# A minibinder for a Verrucomicrobiota STAS domain-containing protein

The target is a STAS domain-containing protein from a Verrucomicrobiota bacterium, and the binder is a 74-residue minibinder.

Target sequence: MTADPMFEVRSDTVRNLVRIRYLGHVTAAGMKACRAQVETQLPAMRAGFTVLTDLSGLESMDLDCVGHLTRIMDLSRAKGIGTVVRVIPDPSKDIGFKILSIIHYRRGVKIVTCDTLAAAERALKAPAR

Starting binder: MDREPNNLKFSIRNPRLQEEIERAIKRLQRRFRIPSEDDVIALLRDLRRAGDDPEEIRRALRNFRPRLERRARQ

Predicted complex (target, then binder):
């Protein structure tokens, strides 16, 4: 009955940052649980917060996850997300996720795509303005 | 090996086709509210079936457009 984790959600209120990582084969039920965790953590964020979404461990994701992903993006937008940082090692394989981002993160949200987590971590430390 | 017939993670390897899809979606954004979950799932399913076939990609985008226009009028 024990399953491997499909996702990790962590927040860092000092950095105003939510980290999401997808692992292995993500089912609609797994995404629903991920959505619930994000909903729990968003209230601690301030407007302008960053979401880091790491797809490097993702092998598959059910199409039925779209509704839960949509809700996560809608809630993030309503909370005033400022930046999305994505880890996508091979962009040819994640066009579906990129389409969702285009649809839901219109103008006003900066999108940064990196090919490794290390590059994404460096992007999070970008110089102050 | 490749076991996921309903997978959101699918390949479109040709960069020109990737750009064409992204440009088309951005253009449609200007005229619509956020589409329904069902509309998005249908688009993604159609694109997954299309793969690197330009004609099938364009058909998927054409099928997506009427649903967006209907919503924009409401």

The site on the target combines hydrophobic helical residues, including L63, V66, I95, I99, I102 and I103, with loops at L58 to D62 and P91 to K93. The binder meets it with an N-terminal loop, its first two helices and the loop between them. All structures and changes in binding described here come from computation, not experiment. Each mutant is built on and compared with the working design, the best design up to that point.

## The helices and their adjoining loops

Q18H with L47S gives a large predicted loss, and the mutant cannot be placed reliably on the target. Beforehand, binder Q18 only grazes target P91, S92 and I95, and binder L47 only grazes target I99. Such light contacts do not explain the loss, though serine may weaken the binder's own hydrophobic packing.

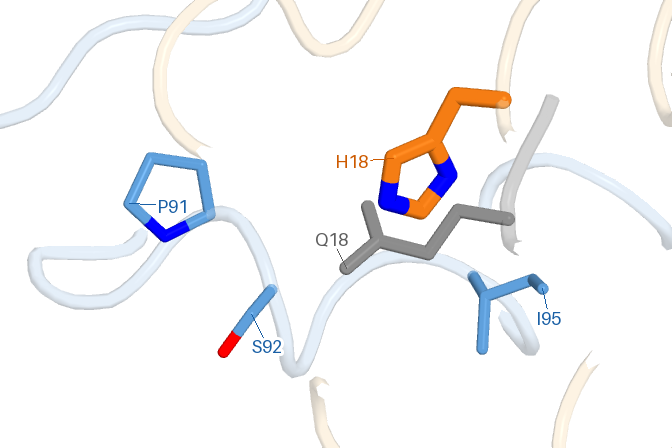
Q18H beside target P91, S92 and I95, with the old side chain gray, the new one orange and target residues blue. Each close-up shows one of several predicted models, with close polar atoms joined by dashes; the discussion ignores those that don't recur across predictions.

Q18R, I34T and P35I together are expected to enhance affinity. Binder R18 now rests against target P91, S92 and I95, plausibly through its longer reach. Binder I35 keeps proline's contact with target I103, T34 stays peripheral, and binder R33 gains a backbone hydrogen bond to target R106. No replacement can be credited alone, and all three enter the working design.

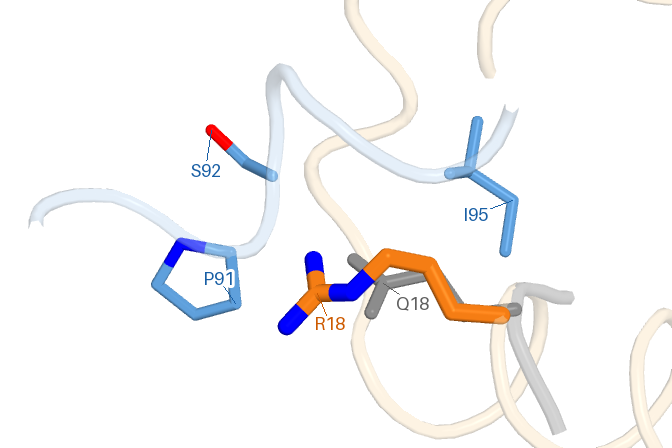
Q18R with target P91, S92 and I95.

Combining I25P and L44K is expected to reduce affinity sharply, leaving no dependable model of the complex. In the working design, binder I25 covers target I99, I102 and I103, while binder L44 meets target L63 and I99. Proline probably disrupts helix 1, and lysine would bring charge into a hydrophobic patch. Either could be enough.

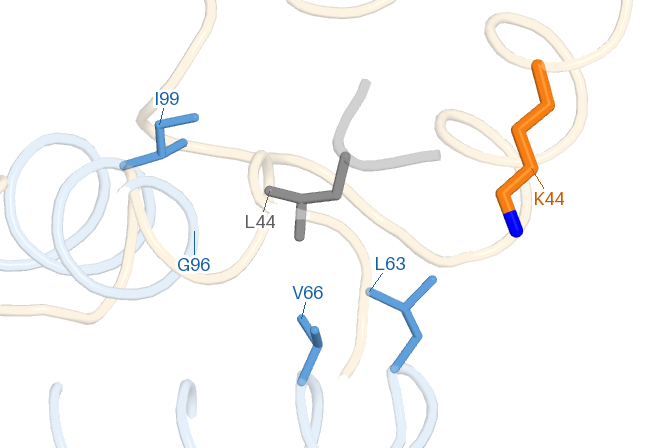
L44K laid onto the earlier design's pose, with target L63, V66, G96 and I99.

R13F with K26R brings a predicted gain, and both are carried forward. Binder F13 lies against target S92, which arginine hardly reaches. Binder R26 keeps the contact with target I102, despite sitting near the like charge of target K98. Elsewhere, binder S11 gains a hydrogen bond to target K93, and binder K9 trades its salt bridge with target D94 for packing on target F97 and a hydrogen bond to the target L58 backbone. The benefit may partly reflect this resettling of the loop.

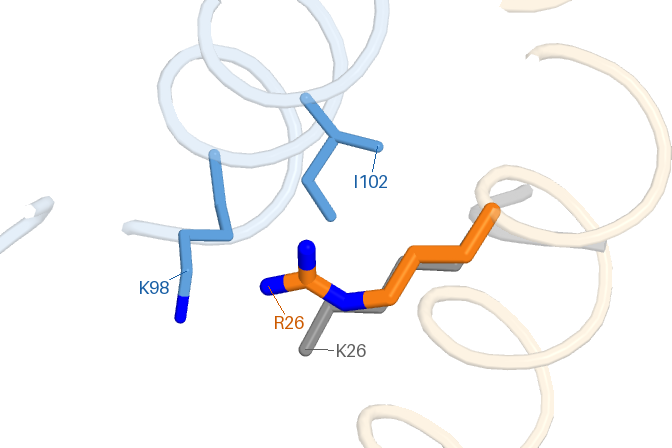
K26R beside target K98 and I102.

## The N-terminal loop and helix 1

For N7L, K9N and Q29L together, the result is a predicted loss. Binder L7 contacts target L63 but cannot make asparagine's side-chain hydrogen bond to the target M61 backbone. Binder N9 holds target L58 while releasing K93 and F97, and binder L29 adds contact with target I102. Backbone hydrogen bonds from binder N6 to target L63 and binder L8 to target M61 also disappear, suggesting that the loop slips.

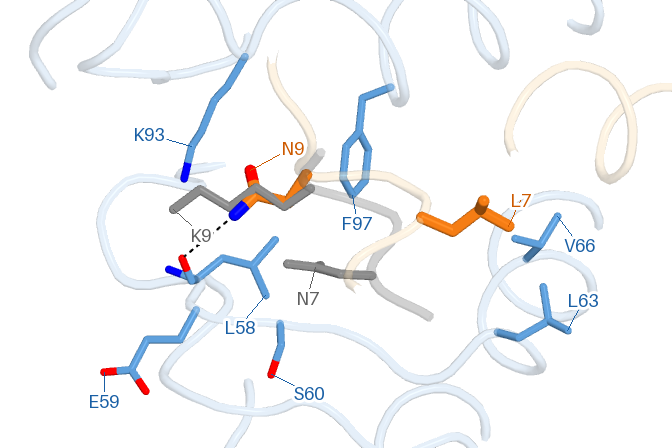
K9N and N7L among target L58, E59, S60, L63, V66, K93 and F97.

The reversions F13R, R26K and I35P are expected to reduce affinity. Binder positions 26 and 35 still touch target I102 and I103, respectively, but R13 largely lets go of target S92. Binder K9 returns to target D94, and binder S11 loses its bond to target K93. This fits a benefit from the loop arrangement seen with F13 and R26, without isolating either.

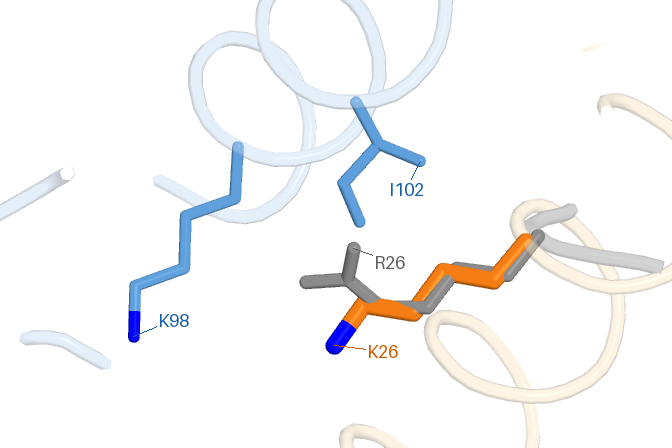
R26K beside target K98 and I102.

K9N with Q29L leaves predicted affinity about the same, so the working design stands. Binder N9 bonds to the backbone of target E59 and M61, perhaps compensating as binder N7 loses its own bond to M61. Binder L29 again adds packing on target I102 and a backbone bond to target R106, with no net benefit for the pair.

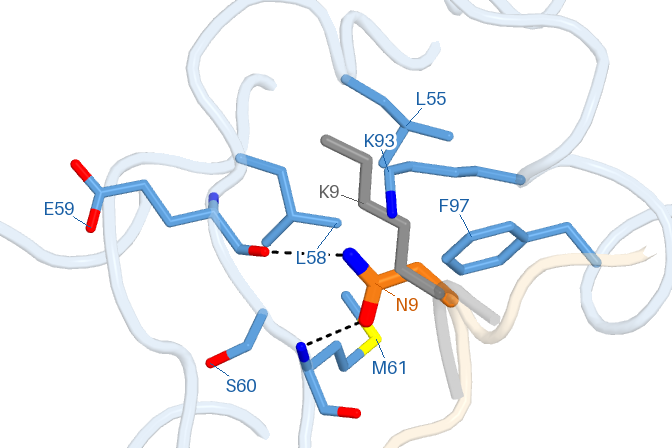
K9N among target L55, L58, E59, S60, M61, K93 and F97.

I12R and I21S produce a large predicted loss, with no trustworthy bound arrangement. Both original isoleucines touch target I95. Binder I21 also reaches target I99, and binder I12 pairs its backbone with target S92. A charged residue and a small polar one probably break up this hydrophobic cluster, though their effects cannot be separated.

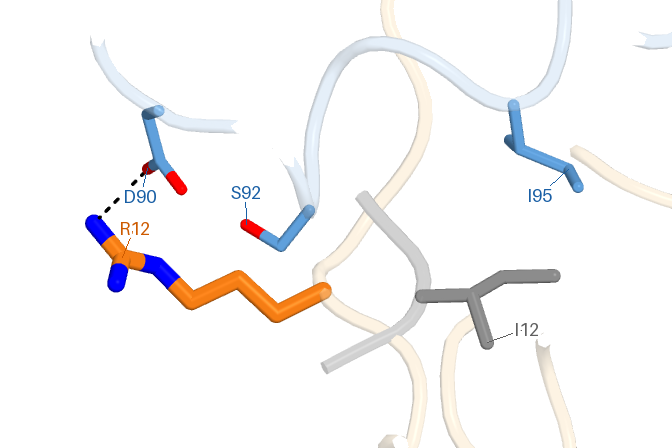
I12R near target D90, S92 and I95.

With M1L and N6V, predicted binding is essentially unchanged, and neither is kept. Binder position 1 loses its contact with target T27, which appears dispensable. Binder V6 preserves both packing and backbone pairing with target L63, as suits an interaction that needs no side-chain amide.

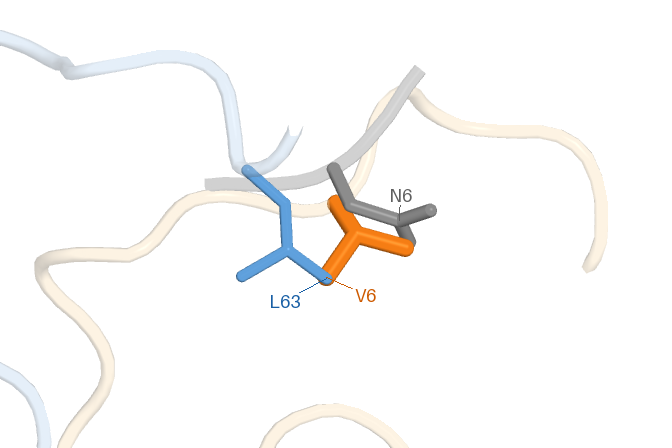
N6V beside target L63.

## The hydrophobic patch and its borders

I25V with I41V makes no appreciable difference to predicted affinity and is not adopted. Binder V25 touches target I99, I102 and I103, and binder V41 still meets target V66. Valine is smaller than isoleucine but remains branched and hydrophobic, which seems sufficient at both positions.

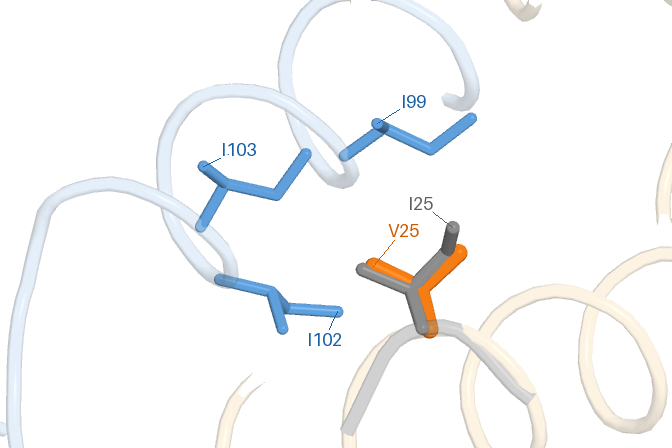
I25V with target I99, I102 and I103.

Pairing K9N with I41V is neutral in the prediction, and the working design stays as it is. Binder V41 retains target V66. Binder N9 again bonds to the backbone of target E59 and M61 as binder N7 lets go, supporting the idea that one asparagine can stand in for the other.

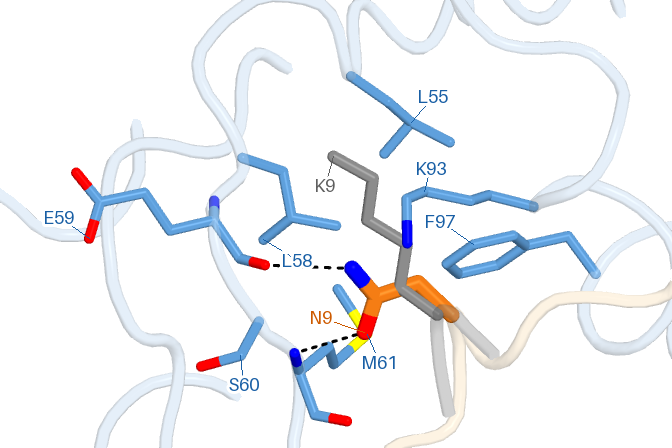
K9N with target L55, L58, E59, S60, M61, K93 and F97.

N7L plus Q29L is expected to reduce affinity. Binder L7 lies against target M61 and L63 without the former hydrogen bond, and binder N6 loses its backbone pairing with target L63. Binder L29 makes the same contacts as in the neutral K9N and Q29L mutant, so N7L is the likelier cause. Both mutants containing it lose that backbone pairing, which suggests that leucine displaces the loop.

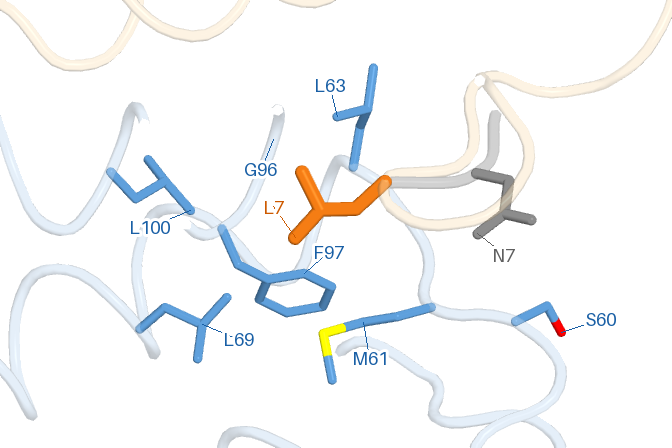
N7L among target S60, M61, L63, L69, G96, F97 and L100.

F10V, R26W and R30D together give a predicted loss. Binder V10 keeps target I95 but no longer reaches G96, where the lack of a side chain leaves room for a bulky partner. Binder W26 extends from target I102 to R106 and R107, and binder D30 forms a new salt bridge with target R107. These additions may fail to offset the missing phenylalanine ring, or may carry costs of their own.

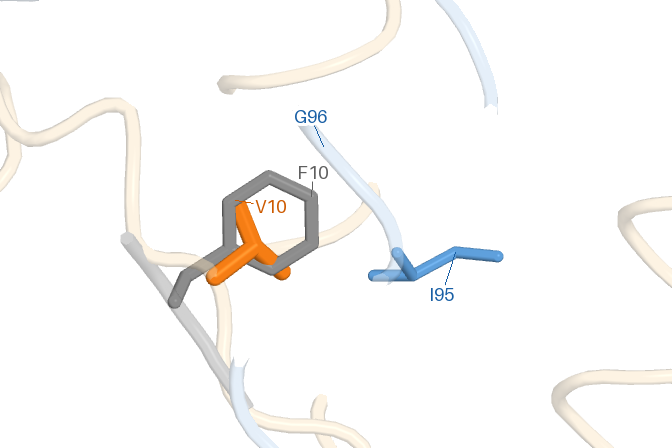
F10V beside target I95 and G96.

The mutant carrying N6R and R26M is expected to have reduced affinity. Binder R6 retains packing and backbone pairing with target L63, while binder M26 keeps target I102 and removes the like charge near target K98. The contacts do not explain this result.

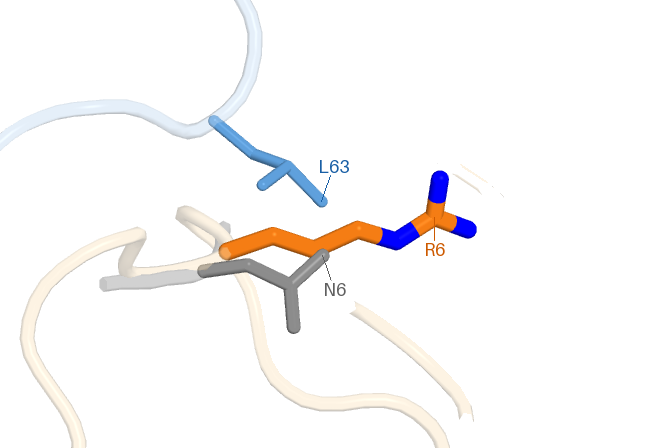
N6R beside target L63.

K9L with I21N leads to a large predicted loss, and the binding geometry becomes uncertain. Binder K9 normally lies along target K93 and F97 and bonds to the target L58 backbone, and a leucine side chain offers no hydrogen bond. Asparagine at binder position 21 would put a polar group against target I95 and I99. The parallel with I21S points toward position 21, although neither replacement is tested alone.

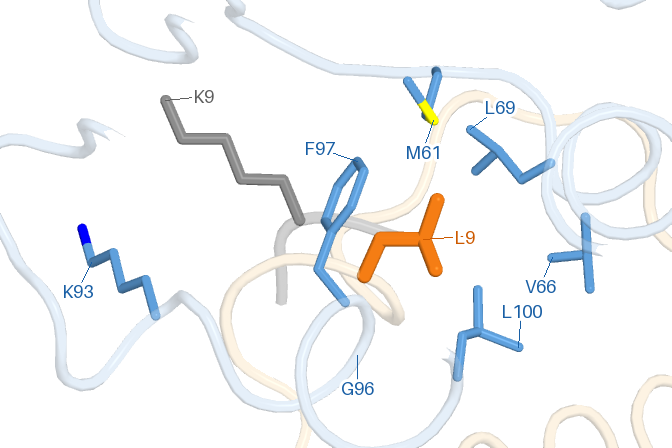
K9L among target M61, V66, L69, K93, G96, F97 and L100.

E37G and F64T result in a predicted loss. Binder E37 only skims target V66 and G67, and G37 still brushes V66. Binder T64 gives up phenylalanine's faint contact with target I103. Binder F10 and L44 both lose contact with target G96, so the effect may be indirect, through a more flexible helix 2 or poorer support from helix 3.

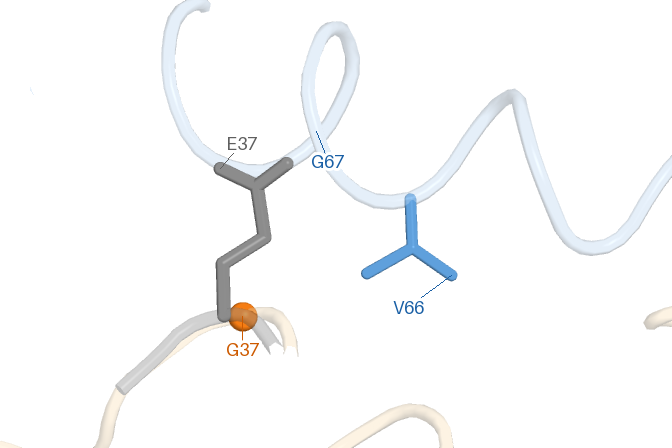
E37G near target V66 and G67.

## The whole interface

The best design overall carries R13F, Q18R, K26R, I34T and P35I. It shows a predicted gain over the starting binder, and its interface is modelled with confidence.

Final binder: MDREPNNLKFSIFNPRLREEIERAIRRLQRRFRTISEDDVIALLRDLRRAGDDPEEIRRALRNFRPRLERRARQ

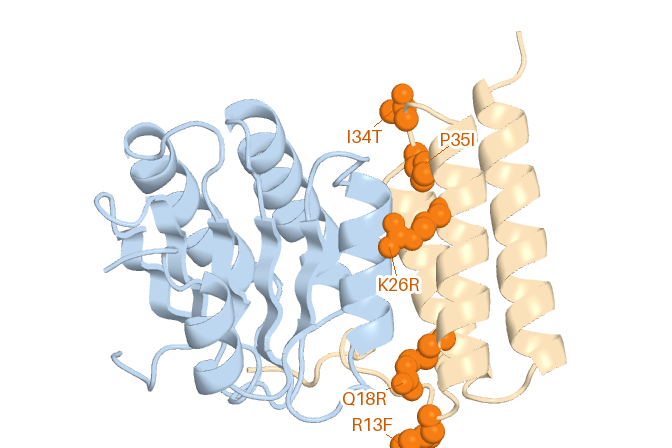
The final complex, with the target pale blue, the binder pale orange and side chains that differ from the start shown as orange spheres.

The predictions favor a binder loop that hydrogen-bonds along the target's exposed backbone. Binder positions 6, 8 and 12 pair with target L63, M61 and S92, respectively, while binder L8, F10 and I12 supply bulky hydrophobic side chains. Binder position 7 favors asparagine over leucine, position 9 accepts lysine or asparagine, and position 6 accepts asparagine or valine.

Over the target's helices, they favor aliphatic side chains at binder positions 21, 25, 41 and 44, with valine tolerated at 25 and 41. Binder E22 provides a salt bridge to target K98. At the rim, the favored combination is binder F13, R18, R26, T34 and I35, whose individual contributions remain unresolved.

Although every predicted loss involves several replacements, the pattern argues against polar or charged residues at binder positions 12, 21 and 44, a smaller side chain at 10, and proline or glycine in the contacting helices. It also favors keeping binder L47 and F64 hydrophobic, since residues that scarcely reach the target may still support the fold that presents the interface.